Minibinder designs against an archaeal FeS cluster biogenesis protein

A phenylalanine projecting from a helix, next to a pair of strands with backbone available for hydrogen bonding, was the landmark of this binding site. The target was the FeS cluster biogenesis domain-containing protein of an ANME-2 cluster archaeon, possibly a single domain of it, and the binder was an 88-residue miniprotein. All structures and outcomes described here were computed, and none was tested by experiment.

Target sequence: MTELIVDDKAIAFIKAELKRANSPAARLFVTGGGCCQHLDIAVVEKEIARDIKHVKDGVTFHVEKYLDDNTFSLEITFDEKREVLSATINYKSC

Starting binder sequence: GPVRLRLDLSDGVMEFVITERGRLRIYDRRDGMVQLPQTGEEFRSLRDAEEYLRKIERKIRSAKSERDVERFRALKEALLREIERFKQ

Co-folded model of the target and the binder:
Amino acid sequence: MTELIVDDKAIAFIKAELKRANSPAARLFVTGGGCCQHLDIAVVEKEIARDIKHVKDGVTFHVEKYLDDNTFSLEITFDEKREVLSATINYKSC
Amino acid sequence: GPVRLRLDLSDGVMEFVITERGRLRIYDRRDGMVQLPQTGEEFRSLRDAEEYLRKIERKIRSAKSERDVERFRALKEALLREIERFKQ
Repeated sequence: MTELIVDDKAIAFIKAELKRANSPAARLFVTGGGCCQHLDIAVVEKEIARDIKHVKDGVTFHVEKYLDDNTFSLEITFDEKREVLSATINYKSC
Repeated sequence: GPVRLRLDLSDGVMEFVITERGRLRIYDRRDGMVQLPQTGEEFRSLRDAEEYLRKIERKIRSAKSERDVERFRALKEALLREIERFKQ
């Protein structure tokens, strides 16, 4: 099970977005392929049964199984310069 | 307040927001999710970004007030900066 590292400002931002969207959970998943994979962060309309559920600081995160299986950690921070989220994947191999 | 523009696309909805400090946030709603804005993930391709520019330019041309023109131009400028970063 991967470790979620989410700073306080990122948690606050995600909570506000969950409220605005009337969403039950955030989702962490990968898009793209090969050398061009990107970590996406979204809020979902419905909980996703096949995802791995994490609860961090009062936020429910659905982590795509691929990410949960193949990473040591997923780090989410609030980029204060850009005023948006920033994400880092710590893969188990490579 | 912050500048806000919604664009309806064939396969989803995009929402663009300019923060008080002039930073661009892009929300991409599709497939039962709303992708949250994040650094380096502003758009999926240069082609998409160019489509967004064309739609914003239409909003500028059809705007009914100087306030709206100024707000949409700020969005256009922010998007152009992100396009330049994407090319690097």

The phenylalanine was target F13. In the starting model, binder residues 32 to 39 ran across the site, making backbone hydrogen bonds to target E45, V43, I41 and L85. Binder strands 2 and 3 faced target E17 and R20 on the helix and the charged stretch from E80 to E83. Every swap below was made in the binder, and each design was compared with the template, meaning the best design up to that point.

P37R caused a large decrease in predicted affinity. Binder P37, in the loop after strand 4, had rested against target F13 and V84 while its backbone hydrogen bonded to L85. The arginine variant could not be placed on the target with confidence, so its contacts were unknown. A long, charged side chain was probably a poor substitute for a compact ring on this hydrophobic patch.

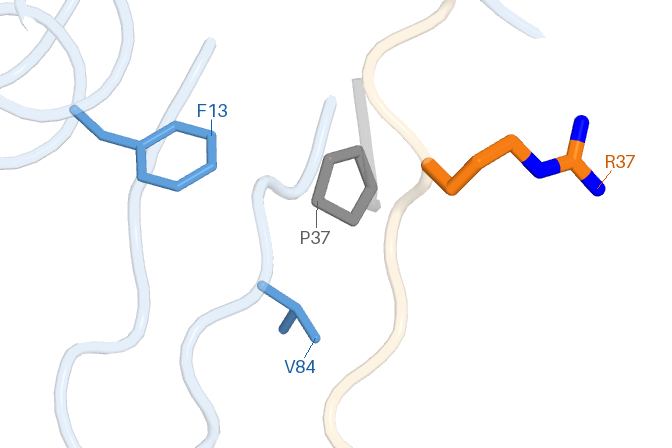
P37R near target F13 and V84, with the old side chain in gray, the new one in orange and target residues in blue. The close-ups each come from a single predicted structure, whose polar contacts are dashed; some don't hold up in repeat predictions, and the text doesn't count them.

L36Y was predicted to be strongly deleterious. Binder L36, in the same loop, had nestled among target E17, I41, A42, V43 and L85 and shared a backbone hydrogen bond with I41. No reliable complex emerged with tyrosine. The likely difficulty was fitting a larger, rigid ring with a polar tip into a mostly aliphatic hollow.

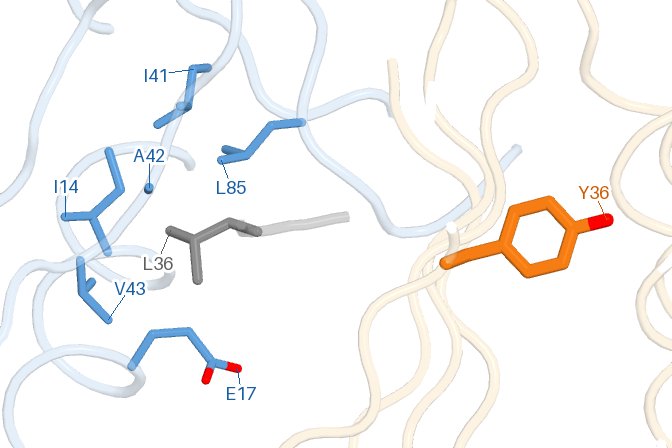
L36Y laid onto the earlier design's pose, with target I14, E17, I41, A42, V43 and L85.

For T19K, the predicted effect was strongly negative. Binder T19, on strand 2, had lain against target E83 and hydrogen bonded to it. Lysine might seem a natural partner for a glutamate, but the binding mode became uncertain. This suggested that a short hydroxyl side chain, which also favors strand structure, mattered more here than an opposite charge.

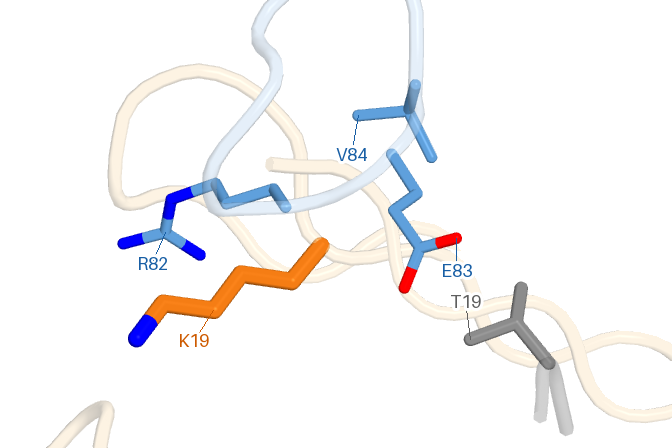
T19K laid onto the earlier design's pose, with target R82, E83 and V84.

R25K was computed to be highly unfavorable. Binder R25, on strand 3, had leaned on target F13 and hydrogen bonded to the E83 backbone. Lysine kept that bond but lay against E83 and V84 instead of F13. Binder R21 gained a salt bridge to E83 while losing its packing there, and the T19 hydrogen bond to E83 and the R23 packing on target R82 disappeared. Since the charge was unchanged, the reach and flat guanidinium group of arginine were probably what suited the aromatic ring.

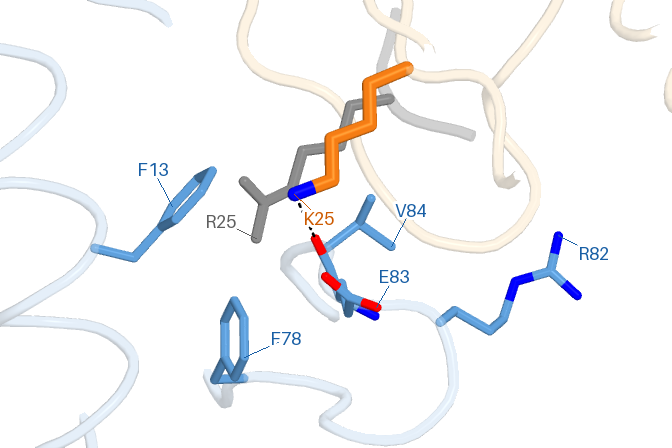
R25K with target F13, F78, R82, E83 and V84.

Predicted affinity decreased sharply with R23Y. Binder R23, also on strand 3, had hydrogen bonded to the backbone of target K81 and packed against R82 and E83. Tyrosine touched K81 and R82 but made no hydrogen bond and lost E83. Binder R21 also stopped packing on E83, P37 drew away from V84, and E41 lost its hydrogen bond to target H38. The bulky ring may have nudged the binder out of position.

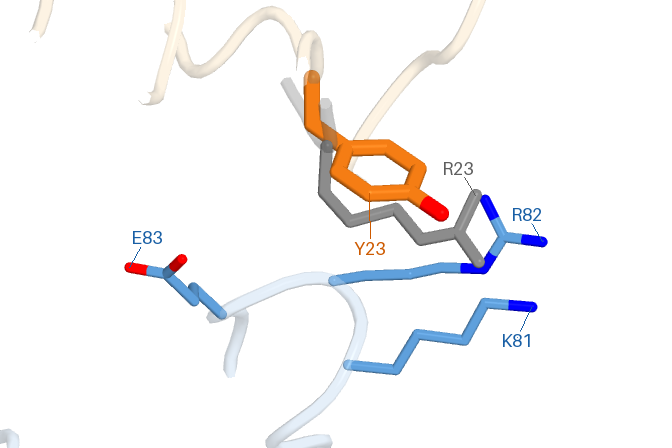
R23Y with target K81, R82 and E83.

E42Q was predicted to be beneficial. Binder E42, a loop residue, had formed a salt bridge with target R82, whereas glutamine only grazed V84. Elsewhere, binder Q35 gained packing against target D40. These contacts did not readily explain the improvement, although shedding a negative charge may have helped against a site rich in acidic residues. E42Q was carried forward into the template.

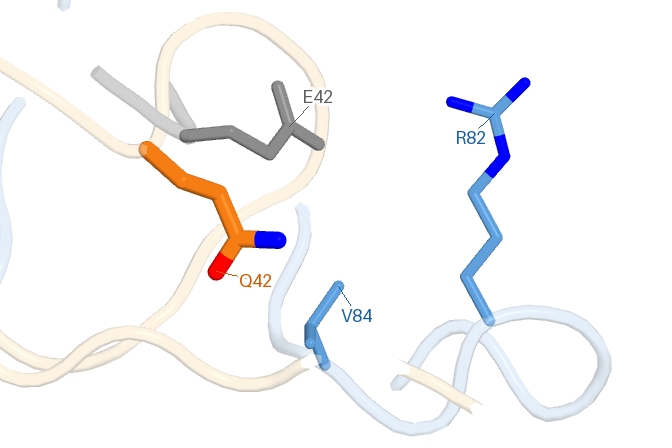
E42Q with target R82 and V84.

P37Y produced a steep decrease in predicted affinity. The proline's contacts with target F13, V84 and L85 gave way to a model with no dependable binding position. Although an aromatic ring can pair well with phenylalanine, tyrosine may have been too large here, and it lacked proline's ability to stiffen the loop.

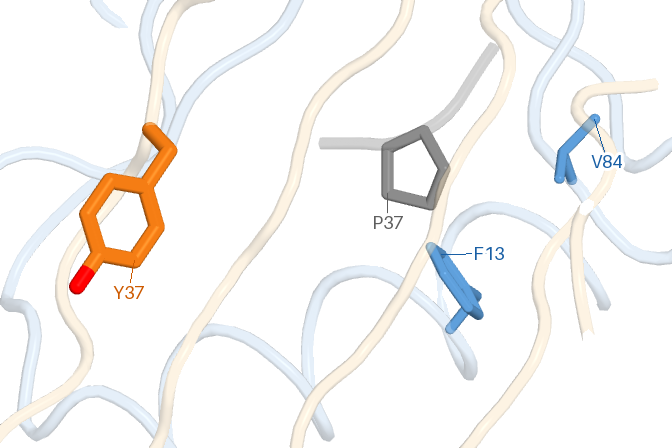
P37Y laid onto the earlier design's pose, with target F13 and V84.

The predicted effect of R23T/Q35I was positive. Binder T23 gave up arginine's hydrogen bond to the target K81 backbone, but stayed against R82 and E83 and hydrogen bonded to E83. On strand 4, I35 kept the glutamine's packing on target D40 and added F29. Binder R21 and R44 gained salt bridges to E83 and D40, respectively, and T39 reached S86, while Q38 lost its hydrogen bond to the I41 backbone. Both new residues were beta-branched, which suits strands, and isoleucine offered F29 a hydrophobic partner. The credit could not be divided between the swaps, and both entered the template.

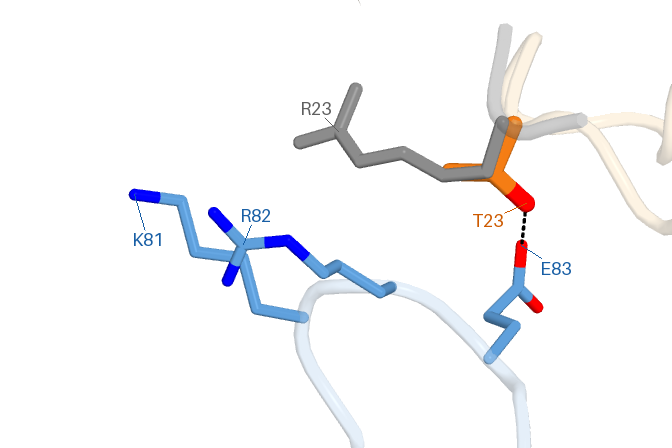
R23T with target K81, R82 and E83.

P37Y/R44K was computed to be unfavorable. Neither new residue held a lasting contact, so the proline's interactions with target F13, V84 and L85 were lost along with the salt bridge from binder loop residue R44 to target D40. Binder Q38 shifted toward V84 and the L85 backbone and Y27 touched R20, while T19, T23 and L36 each lost some packing. The earlier P37Y result made the tyrosine a likely contributor, but the cost of R44K alone remained unknown.

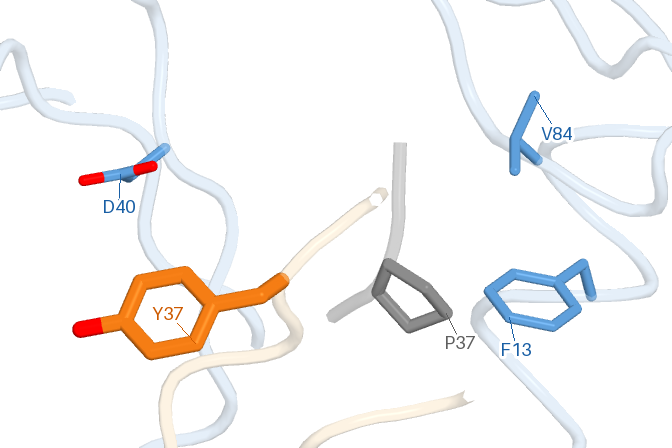
P37Y with target F13, D40 and V84.

R47E was predicted to be neutral. Position 47, on binder helix 1, had no persistent contact with the target as either arginine or glutamate, and the only change was that binder L36 slipped off target A42. The charge reversal was presumably too far from the interface to matter. The template kept R47.

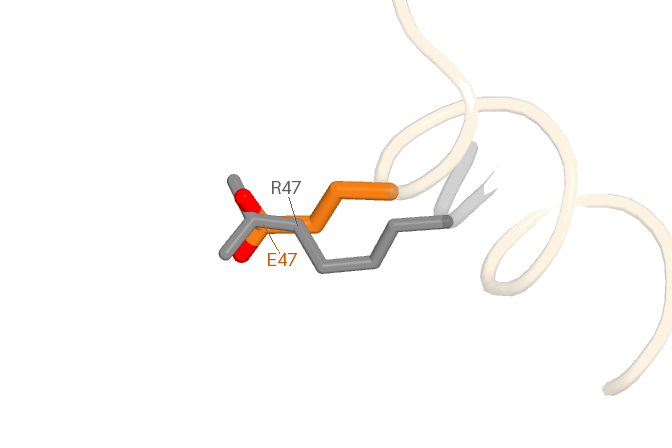
R47E, with no target residue close enough to be drawn.

With P37N/F86L, predicted affinity decreased greatly. Binder N37 left target F13 and V84, hydrogen bonding to the backbone of L39 and I41 and packing on I41 and L85, much as binder Q38 had done in the starting design. Q38 lost its bond to L39, T23 came off R82 and I35 came off D40, while M33 gained a contact with target R27. Position 86, on binder helix 2, stayed clear of the target before and after. The loop appeared to have slipped out of register, though an effect of F86L on the binder's own fold could not be excluded.

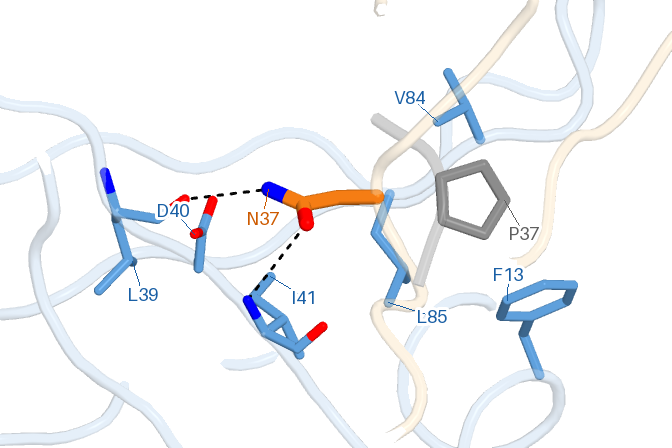
P37N with target F13, L39, D40, I41, V84 and L85.

R85P was predicted to be deleterious. Binder R85, near the end of helix 2, had packed against target R82 despite their like charges, and proline made no stable contact. Binder T23 gained a hydrogen bond to the R82 backbone, but T39 lost its packing on D79 and R44 its salt bridge to D40. Any relief of repulsion was probably outweighed by lost packing or by proline distorting the helix.

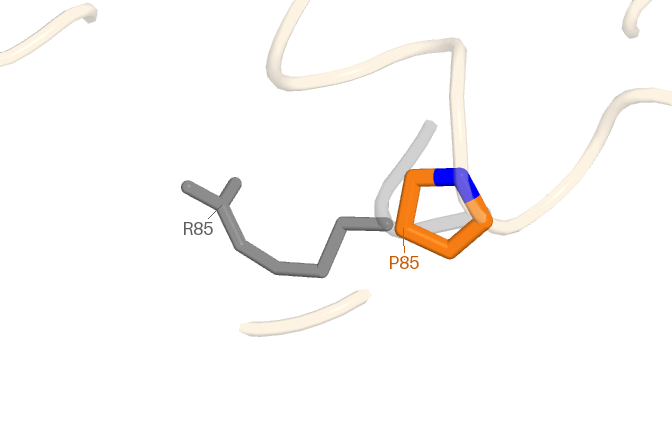
R85P, with the old binder laid onto the new pose and no target residue close enough to be drawn.

M33Q/Q38S had a negative predicted effect. On strand 4, binder Q33 touched the same target residues as methionine had, F29, A42 and V44, but brought a polar amide to that hydrophobic surface. In the loop, S38 kept L85 but lost glutamine's packing on I41 and its hydrogen bond to the L39 backbone. Binder T39 traded a hydrogen bond with D79 for one with S86, and L36 lost A42. Either swap could have been responsible.

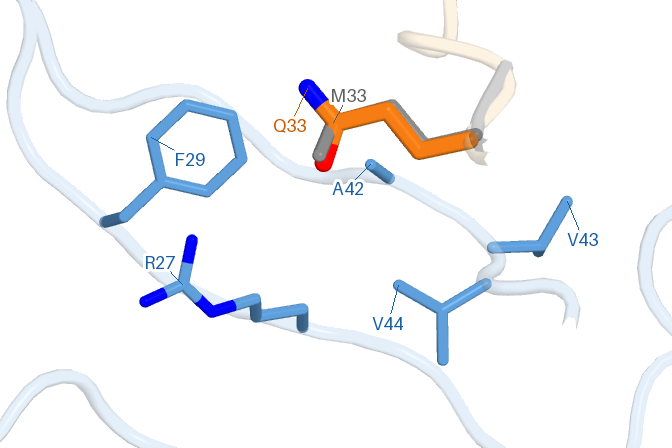
M33Q with target R27, F29, A42, V43 and V44.

R21K left predicted affinity essentially unchanged. Binder R21, in the loop between strands 2 and 3, had hydrogen bonded to the target E80 backbone and formed a salt bridge with E83. Lysine retained only the packing on E83, and binder L36 again lost A42. The polar contacts of R21 seemed to add little, perhaps because they competed with water. The template kept arginine.

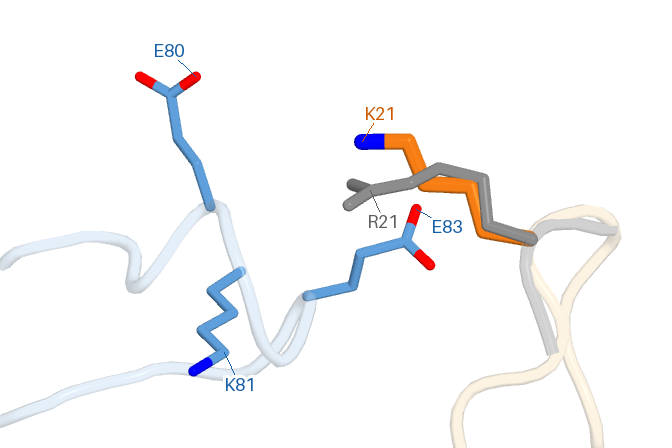
R21K with target E80, K81 and E83.

P37R, made this time on the updated template, was computed to be unfavorable. The arginine turned toward target D40 and formed a salt bridge, abandoning F13, V84 and the L85 backbone. Binder Q38 took over the bond to L85, and Y27 and I35 gained contacts with R20 and A42, respectively, but T19, T23 and L36 all lost packing. The new ion pair apparently could not make up for proline's fit.

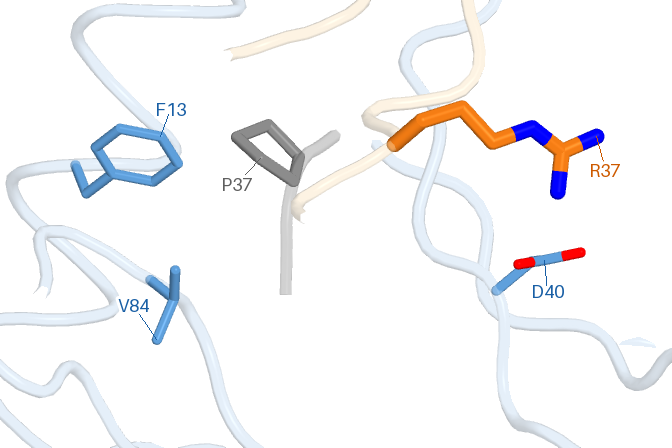
P37R with target F13, D40 and V84.

Predicted affinity increased with R4D. Binder R4, on strand 1, had sat close to target R20, positive charge against positive charge. Aspartate made no consistent contact, so the benefit probably came from removing the repulsion. Binder T39 also gained packing on target R82, while L36 lost A42. The swap was kept.

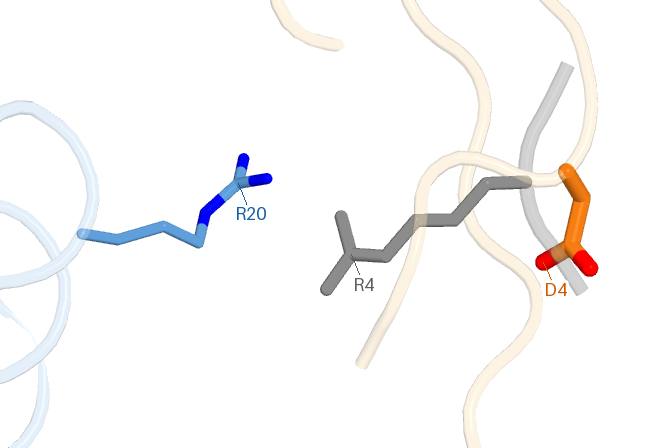
R4D with target R20.

The best design overall was R4D/R23T/Q35I/E42Q. Its predicted affinity was far higher than that of the starting binder, and its interface was modelled with confidence.

Final binder sequence: GPVDLRLDLSDGVMEFVITERGTLRIYDRRDGMVILPQTGEQFRSLRDAEEYLRKIERKIRSAKSERDVERFRALKEALLREIERFKQ

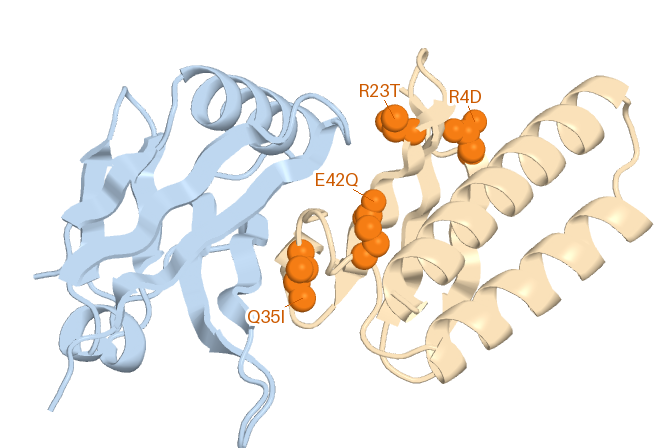
The whole final complex, with the target in pale blue, the binder in pale orange and the side chains that differ from the start as orange spheres.

Taken together, the predictions favored a binder that paired its backbone with target I41, V43, E45 and L85 and covered the neighboring hydrophobic surface with closely fitting side chains. At the center, they favored leucine at binder position 36 among I41, V43 and L85, proline at 37 against F13 and V84, and arginine at 25 over F13. Target E83 was best met by short hydroxyl side chains, threonine at 19 and probably at 23, while position 21 accepted arginine or lysine. M33 and I35 against target F29, Q38 beside I41 and R44 opposite D40 belonged to the preferred design, although they were only ever changed alongside other swaps.

At the edges, the predictions favored aspartate over arginine at position 4, near target R20, and glutamine over glutamate at 42, even at the cost of a salt bridge. They argued against tyrosine at 23 or 36, lysine at 19 or 25, proline at 85 in the helix, and every replacement tried for P37.